Researcher: The target is a SpoIIAA-like protein from Propionivibrio, possibly just one domain of it: MPYQSEFESNGIYTKFYGRIHAGEIEEASRRLRNHPLALGRIDYCVCDFLDVDEFVITDFEVLMLAAHDHQAIDINPELRIAIVAADARVKAIARLYAGSPLMRRNAGIFASLDEAYEWVDSAYGAHPGKTGFVDVRVA

The starting binder is a nanobody, numbered sequentially along its chain: DVQLQASGGGSVQAGGSLRLSCVASQNVLSNKVAGWYRQVPGSQRERVALITRKREIYAGSVEGRFTISRDNAKNSIYLQMNNLKPEDSAVYYCRAEERNGYWGQGTQVTVSS

Predicted complex (target, then binder):
């Protein structure tokens, strides 16, 4: 598997490696959805794409991922999904996901783990754009 | 290229302690996000600890037993591992959280029951 997930005290961290297709992201999400008691108890998912070399996913597949992940938001409406990416193509795809009406305010995009963890730790109910979520540094 | 060298591994009985050290060949650990990972054969590396500018984050399997720390003057990070269990046996790697980072050599930790 080109990813590894680990529970943290109040969240889950998933790191993806190498060449990533939509199916691998969906599998990681489905494994969490198959654990609804755990899903209901966590505050966040941090999805780390910083070691992804190639991102092979279509816009349609991104929208399908958002539709599937909407189920997790139904179980836990306060869940925050932090997407960590530096590559411009990965960020473009992440913006399509986070901008889907089905994801509402639950998803944010960050250039670093430091920013991602700061956001998921911030005050409950904050709009993603209000916590610096839109400050994606283009280096 | 940046070289990261983890050291301090060894064999210990369950309940014992070890302290791992990590030094980088360039200044990539001081005041930067850094982590400790472990790997058993046949699996991807899993992150067990992360140190950011504001806090330390731990995998649930090690929380309360492991402590990550940093010495900025020495460009080093450390992992204090207490109350070790056989399932903690793995090769441990440190990482500066940079894209295209080099894993380098790890250090073997073996915990016998």
């Amino acid at each position: 598997m080109p990813y590894q997930s680990e529970f943290e005290s109040n969240g889950i961290y998933t790191k993806f490696y190498g060449r990533i297709h939509a199916g691998e992201i969906e599998e990681a999400s489905r494994r969490l959805r198959n654990h609804p008691l755990a899903l209901g108890r966590i505050d966040y998912c941090v999805c780390d794409f910083l070691d992804v070399d190639e991102f092979v996913i279509t816009d349609f597949e991104v929208l399908m991922l958002a539709a599937h992940d909407h189920q997790a938001i139904d179980i836990n409406p306060e869940l925050r999904i932090a997407i960590v990416a530096a590559d411009a193509r990965v960020k473009a795809i992440a913006r399509l996901y986070a901008g889907s009406p089905l994801m509402r305010r639950n998803a944010g995009i960050f250039a670093s783990l430091d920013e991602a963890y700061e956001w998921v730790d911030s005050a409950y109910g904050a709009h993603p754009g209000k916590t610096g979520f839109v400050d994606v540094r283009v280096a | 290229d940046v070289q990261l060298q983890a050291s301090g591994g060894g064999s210990v009985q369950a309940g014992g302690s070890l302290r791992l050290s990590c030094v980088a060949s360039q200044n990539v650990l001081s005041n930067k996000v850094a982590g400790w990972y472990r790997q058993v054969p046949g699996s991807q590396r899993e992150r067990v600890a992360l140190i950011t500018r504001k806090r330390e984050i731990y995998a649930g399997s090690v929380e309360g037993r492991f402590t990550i720390s940093r010495d900025n003057a020495k460009n080093s990070i450390y992992l204090q591992m207490n109350n070790l269990k056989p399932e903690d046996s793995a090769v441990y790697y440190c990482r500066a959280e940079e894209r295209n980072g080099y894993w380098g050599q790890g250090t073997q930790v073996t915990v016998s029951s």

Where does it sit?

Modeller: Across the target's strand residues Q4, E6, F7, E8, Y13 and K15, the helix carrying L113, D114, Y117, E118 and D121, and nearby loops. The site is rich in acidic side chains. The nanobody meets it with its framework as well as its CDR loops. Every structure and binding outcome here is a computed prediction, with no assay behind it.

Researcher: Each round is compared with the parent sequence, the best design so far. What does K32Q/E98R do, in CDR1 and CDR3?

Modeller: The modelled interface deteriorates. Neither position holds a steady contact before or after, and the binder's R99 gains packing against the target's A86, so the contacts do not explain the decline.

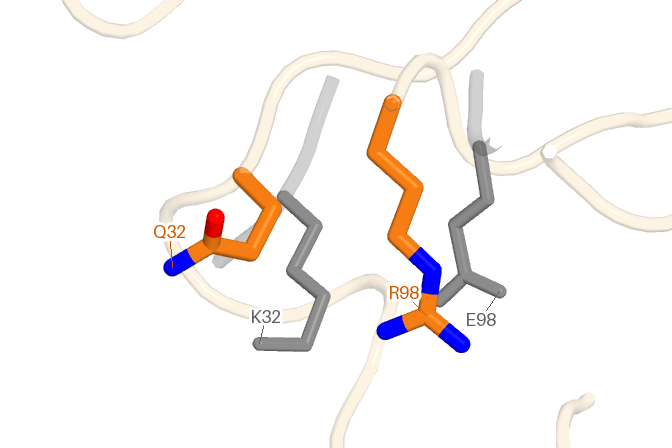
K32Q/E98R, with no target residue near enough to draw; close-ups show old side chains in gray, new ones in orange and target residues in blue. Throughout, dashed lines are the polar contacts of just the one model drawn; the text follows the consensus of the predictions, so the two can differ.

Researcher: And E97A/R99T, both in CDR3?

Modeller: That is predicted to weaken binding greatly, leaving no reliable pose. In the parent, E97 rests against the target's L113, despite lying near the like-charged D48, while R99 has no steady partner. Alanine may be too short to preserve that packing, though either substitution could be responsible.

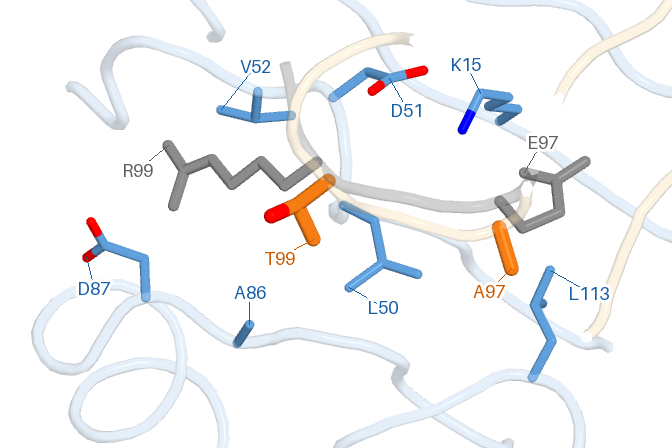
E97A/R99T overlaid on the parent's pose, with target residues including K15, L50, D87 and L113.

Researcher: What about V33A/E98R, in CDR1 and CDR3?

Modeller: The modelled interface improves greatly, and this becomes the parent sequence. V33 packs against the target's D114, whereas A33 hydrogen-bonds to it through its backbone. R98 only grazes the target's L50. In CDR2, T52 gains packing on D114, R53 moves its salt bridge from D114 to E118, and K54 trades its bridge with E118 for packing. A59 loses its packing on the target's E6. E98R also appears in the unsuccessful first round, which points toward V33A without isolating it. A smaller side chain plausibly lets the backbone approach the aspartate.

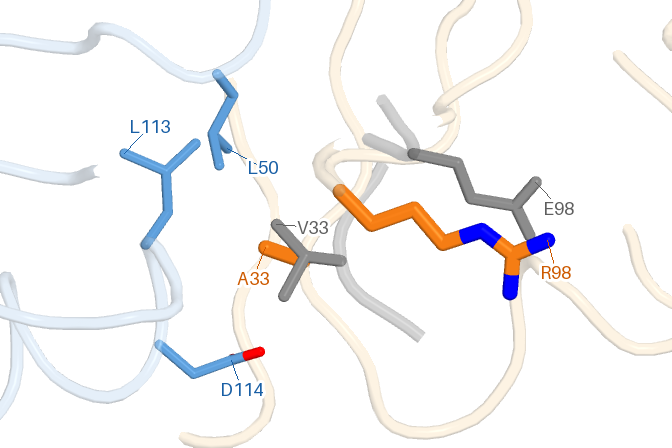
V33A/E98R beside target residues L50, L113 and D114.

Researcher: From that parent, how does A33Q/I57L fare, in CDR1 and CDR2?

Modeller: Predicted binding weakens sharply, and the placement becomes uncertain. Glutamine may crowd the spot where A33 bonds to the target's D114. Leucine also changes the branching of I57, which lies against the target's E8 and Y117.

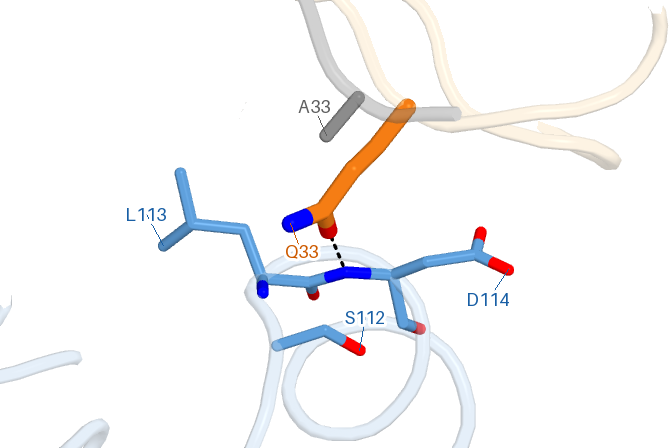
A33Q with target residues S112, L113 and D114.

Researcher: What happens with R53F/R98Y, in CDR2 and CDR3?

Modeller: The modelled interface deteriorates badly. F53 keeps the backbone hydrogen bond to the target's D114 but loses arginine's packing there and its salt bridge to E118. The binder's K54 also comes off E118, and Y98 finds no steady partner. A neutral aromatic ring seems a poor match for this acidic stretch of helix.

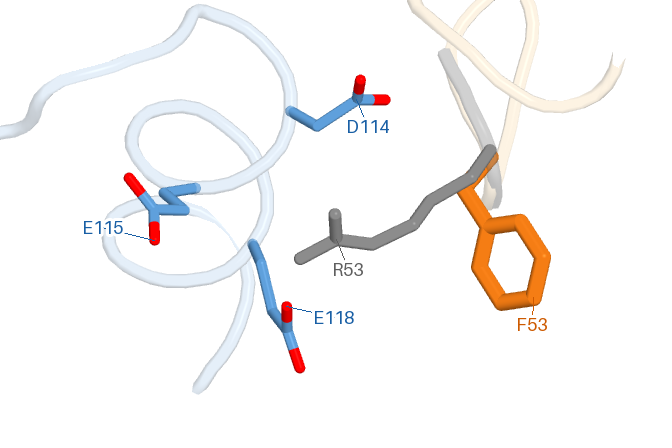
R53F with target residues D114, E115 and E118.

Researcher: And K32R/R99Y, in CDR1 and CDR3?

Modeller: Binding is predicted to weaken greatly, with no dependable pose. In this parent, K32 just brushes the target's D114, while R99 packs against A86 and D87 and forms a salt bridge with D87. Tyrosine cannot supply that charge, but the effects of the two substitutions cannot be separated.

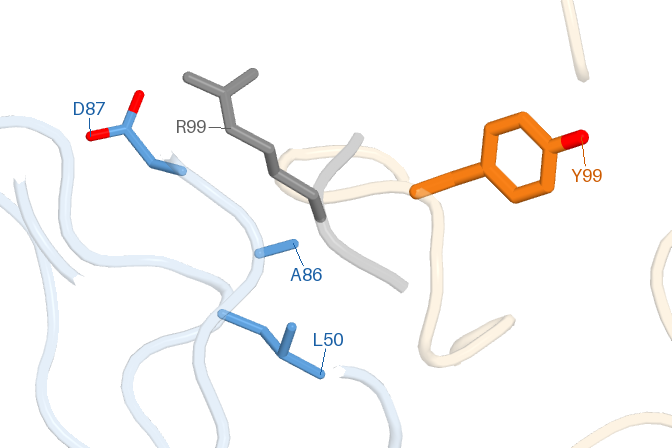
R99Y overlaid on the parent's pose, with target residues L50, A86 and D87.

Researcher: What does Y58Q/A59S do, at the end of CDR2?

Modeller: It makes the modelled interface deteriorate severely, and no clear pose emerges. Y58 and A59 only skim the target's E6 to S9 segment, so their own contacts explain little. They might help position the binder's G60, whose backbone hydrogen-bonds to that of the target's F7.

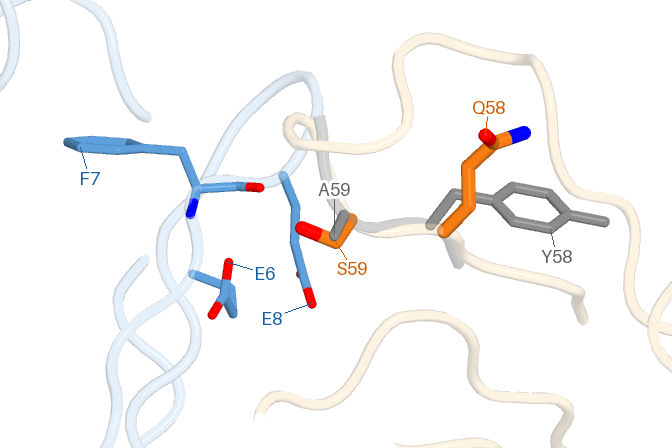
Y58Q/A59S overlaid on the parent's pose, with target residues E6, F7 and E8.

Researcher: How about I57W/R95I, in CDR2 and CDR3?

Modeller: Predicted binding weakens by a wide margin, and the nanobody has no reliable placement. Tryptophan may be too bulky where I57 meets the target's E8 and Y117. Replacing R95 removes a positive charge near the target's K15, but also rules out its salt bridge with D51.

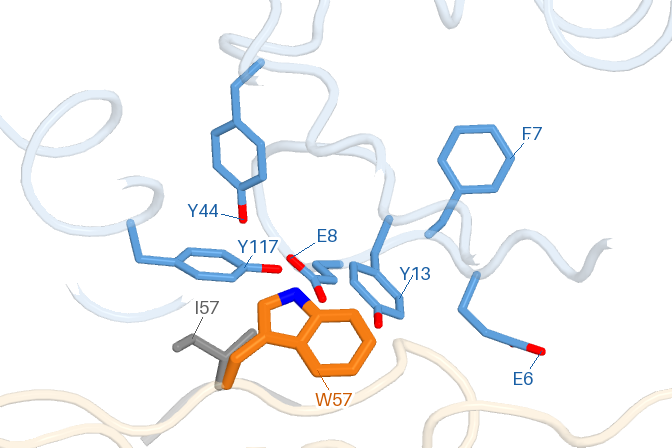
I57W overlaid on the parent's pose, with target residues including E8, Y13, Y44 and Y117.

Researcher: And A33V/E97D, in CDR1 and CDR3?

Modeller: The modelled interface deteriorates greatly, again without a trustworthy pose. Restoring valine may cost the backbone bond to the target's D114. Aspartate keeps the negative charge of E97, which sits near the target's D48, while offering a shorter chain to pack against L113.

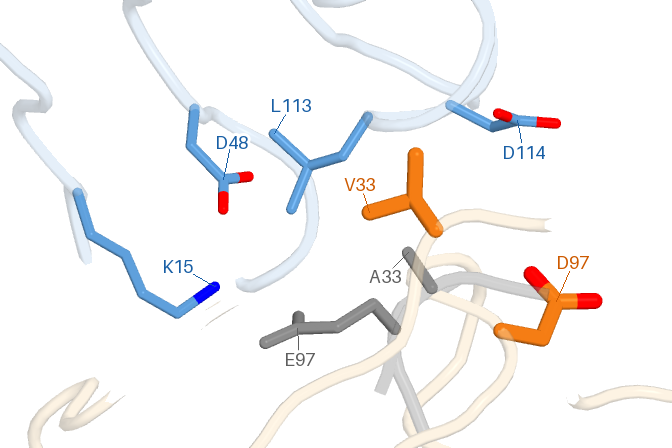
A33V/E97D with target residues K15, D48, L113 and D114.

Researcher: What comes of I57V/R95P?

Modeller: It is predicted to weaken binding substantially. V57 still packs against the target's E8 and Y117, but P95 has no steady contact, so the bridge to D51 is gone. The binder's E46 and T52 also lose their packing on the target's Q4 and D114, and E97 no longer lies close to D48. Position 95 is the likelier cause, since proline both removes the charge and constrains the backbone at the base of CDR3.

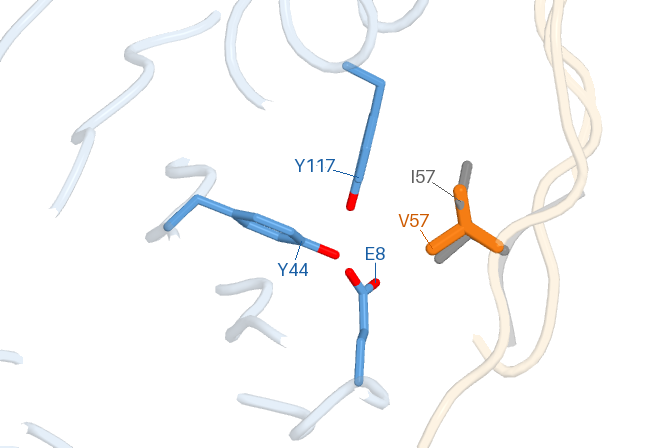
I57V with target residues E8, Y44 and Y117.

Researcher: What about E97Q/R99S, within CDR3?

Modeller: The modelled interface deteriorates markedly. Q97 looks comfortable: it sheds the like-charge pairing with the target's D48, packs on S112 and L113, and hydrogen-bonds to the L113 backbone. The binder's A59 regains packing on E6, and R95 is no longer close to K15. However, S99 loses arginine's contacts with A86 and D87, and T52 comes off D114. Relieving apparent repulsions does not guarantee a better design.

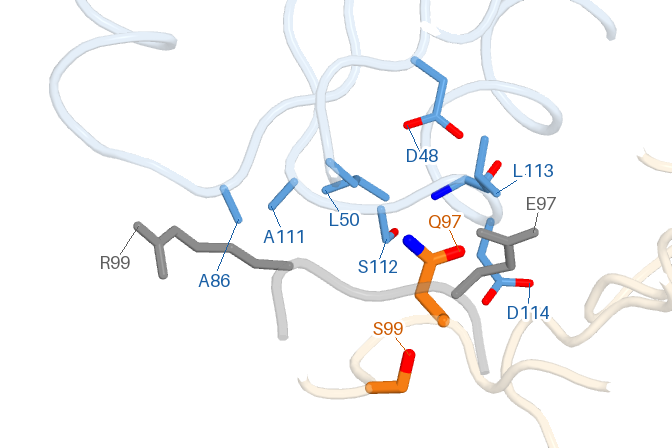
E97Q/R99S with target residues including D48, A86, S112 and L113.

Researcher: And R95H/R99F, in the same loop?

Modeller: Predicted binding weakens drastically, with no convincing pose. The parent's arginines pair with the target's D51 and D87. Histidine is shorter and mostly neutral, and phenylalanine is uncharged, so neither is likely to replace those pairings.

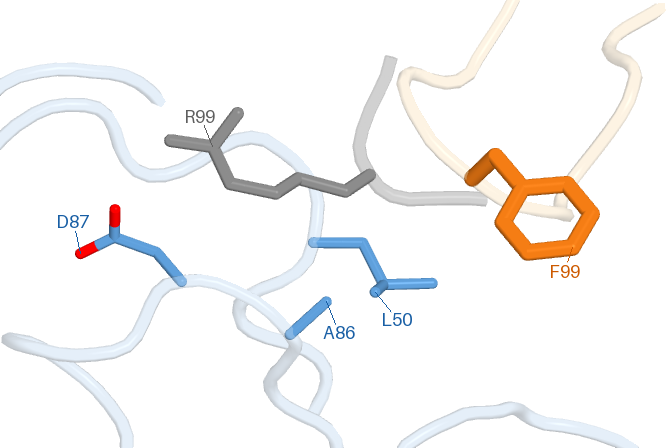
R99F overlaid on the parent's pose, with target residues L50, A86 and D87.

Researcher: How does R53K/I57L do, both in CDR2?

Modeller: The modelled interface deteriorates a great deal, conservative as both substitutions are. K53 retains only the backbone bond to the target's D114, and L57 keeps Y117 but loses E8. The binder's K54 switches from packing on E118 to a salt bridge with it, and E46 loses its packing on Q4 and E6. Side-chain shape seems to matter here, beyond charge or hydrophobicity.

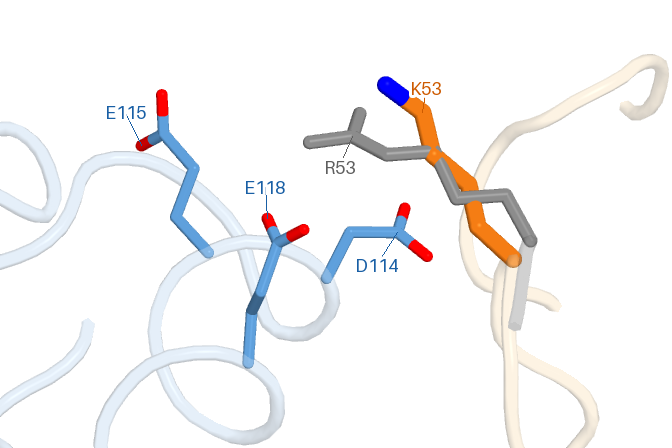
R53K with target residues D114, E115 and E118.

Researcher: What does K32Q/R98N do, in CDR1 and CDR3?

Modeller: It is predicted to strengthen binding, and it becomes the parent sequence. Q32 brushes the target's D114 much as lysine does, and N98 gives up a glancing contact with the target's L50. The binder's T52 loses its packing on D114, and R99 loses both packing and salt bridge with D87. The contacts do not account for the gain, but they suggest that the D87 bridge is dispensable. K32Q is also part of the unsuccessful first round, so it earns no credit alone.

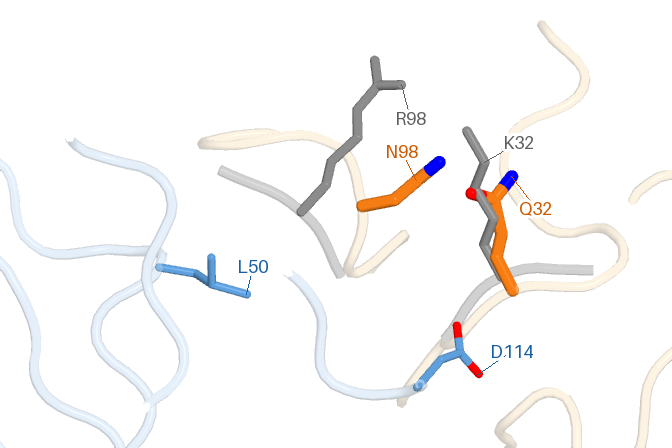
K32Q/R98N with target residues L50 and D114.

Researcher: On that parent, what about A33Y/G101Y, in CDR1 and CDR3?

Modeller: The modelled interface deteriorates severely, and the pose becomes unreliable. Tyrosine is probably too large where A33 approaches the target's D114. G101 has no steady contact, though replacing a glycine could restrict the loop's shape.

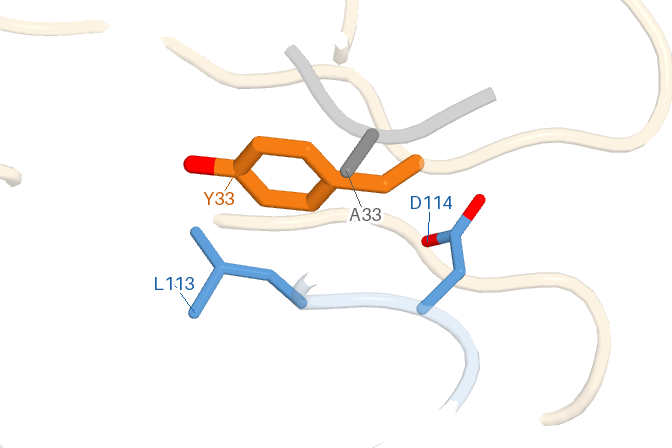
A33Y with target residues L113 and D114.

Researcher: And A33V/N100S, in the same two loops?

Modeller: Binding is predicted to weaken greatly. V33 returns to packing against the target's D114 and loses the backbone hydrogen bond, while the binder's K54 loses its packing on E118. S100 grazes the target's L50 just as asparagine does. This adds to the case for alanine at 33, although N100S is not excluded as a cause.

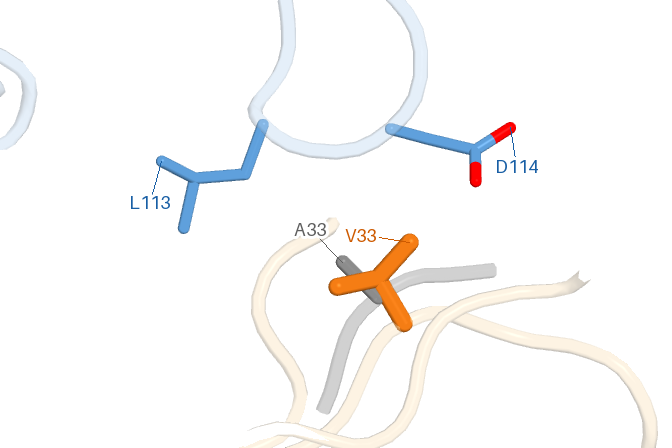
A33V with target residues L113 and D114.

Researcher: What happens with R53H/A59R, in CDR2?

Modeller: The modelled interface deteriorates sharply. H53 keeps its backbone bond and packing with the target's D114 and adds another hydrogen bond, but loses the bridge to E118. R59 gains a salt bridge with the target's E6. In the framework, Y37 comes off the target's K15, R45 loses its backbone bond to Y17, and Q44 trades packing on Q4 for a bond to the M1 backbone. The local gains appear to come at the expense of the wider fit.

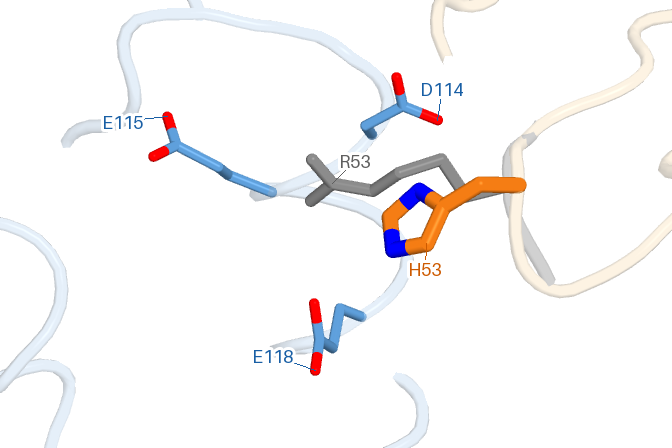
R53H with target residues D114, E115 and E118.

Researcher: Which design is best overall?

Modeller: The one carrying K32Q/V33A/E98N relative to the start. Its modelled interface is confident and greatly improved: DVQLQASGGGSVQAGGSLRLSCVASQNVLSNQAAGWYRQVPGSQRERVALITRKREIYAGSVEGRFTISRDNAKNSIYLQMNNLKPEDSAVYYCRAENRNGYWGQGTQVTVSS

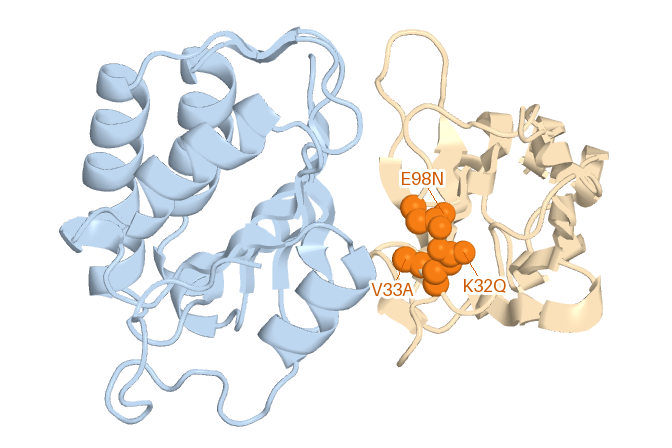
The final complex, with the target in pale blue, the binder in pale orange and side chains that differ from the start as orange spheres.

Researcher: So what does this target want from a binder?

Modeller: Against the acidic helix, the predictions favor a small alanine at binder position 33, its backbone bonding to the target's D114, and arginine at 53, reaching both D114 and E118. They favor isoleucine at 57 against the target's E8 and Y117, arginine at 95 paired with D51, and glutamate at 97 against L113. Neutral Q32 and N98 do well together at the edge. These preferences are inferred, because substitutions always come in pairs.

The rest of the modelled interface rests on positions never varied. The binder's R47 pairs with the target's E8 and contacts Y13 and Y117, K54 packs on E118, R55 pairs with D121, and L50 covers L113 and Y117. Framework Y37 and Q44 pack against the target's K15 and Y17, while R45 and G60 make backbone bonds to Y17 and F7.

The predictions argue against anything larger than alanine at 33, against replacing R53, I57, R95 or E97 even with similar residues, and against disturbing Y58 and A59. They also favor keeping R99, although its salt bridge is not needed. A new salt bridge or a relieved repulsion counts for little if the surrounding fit is lost.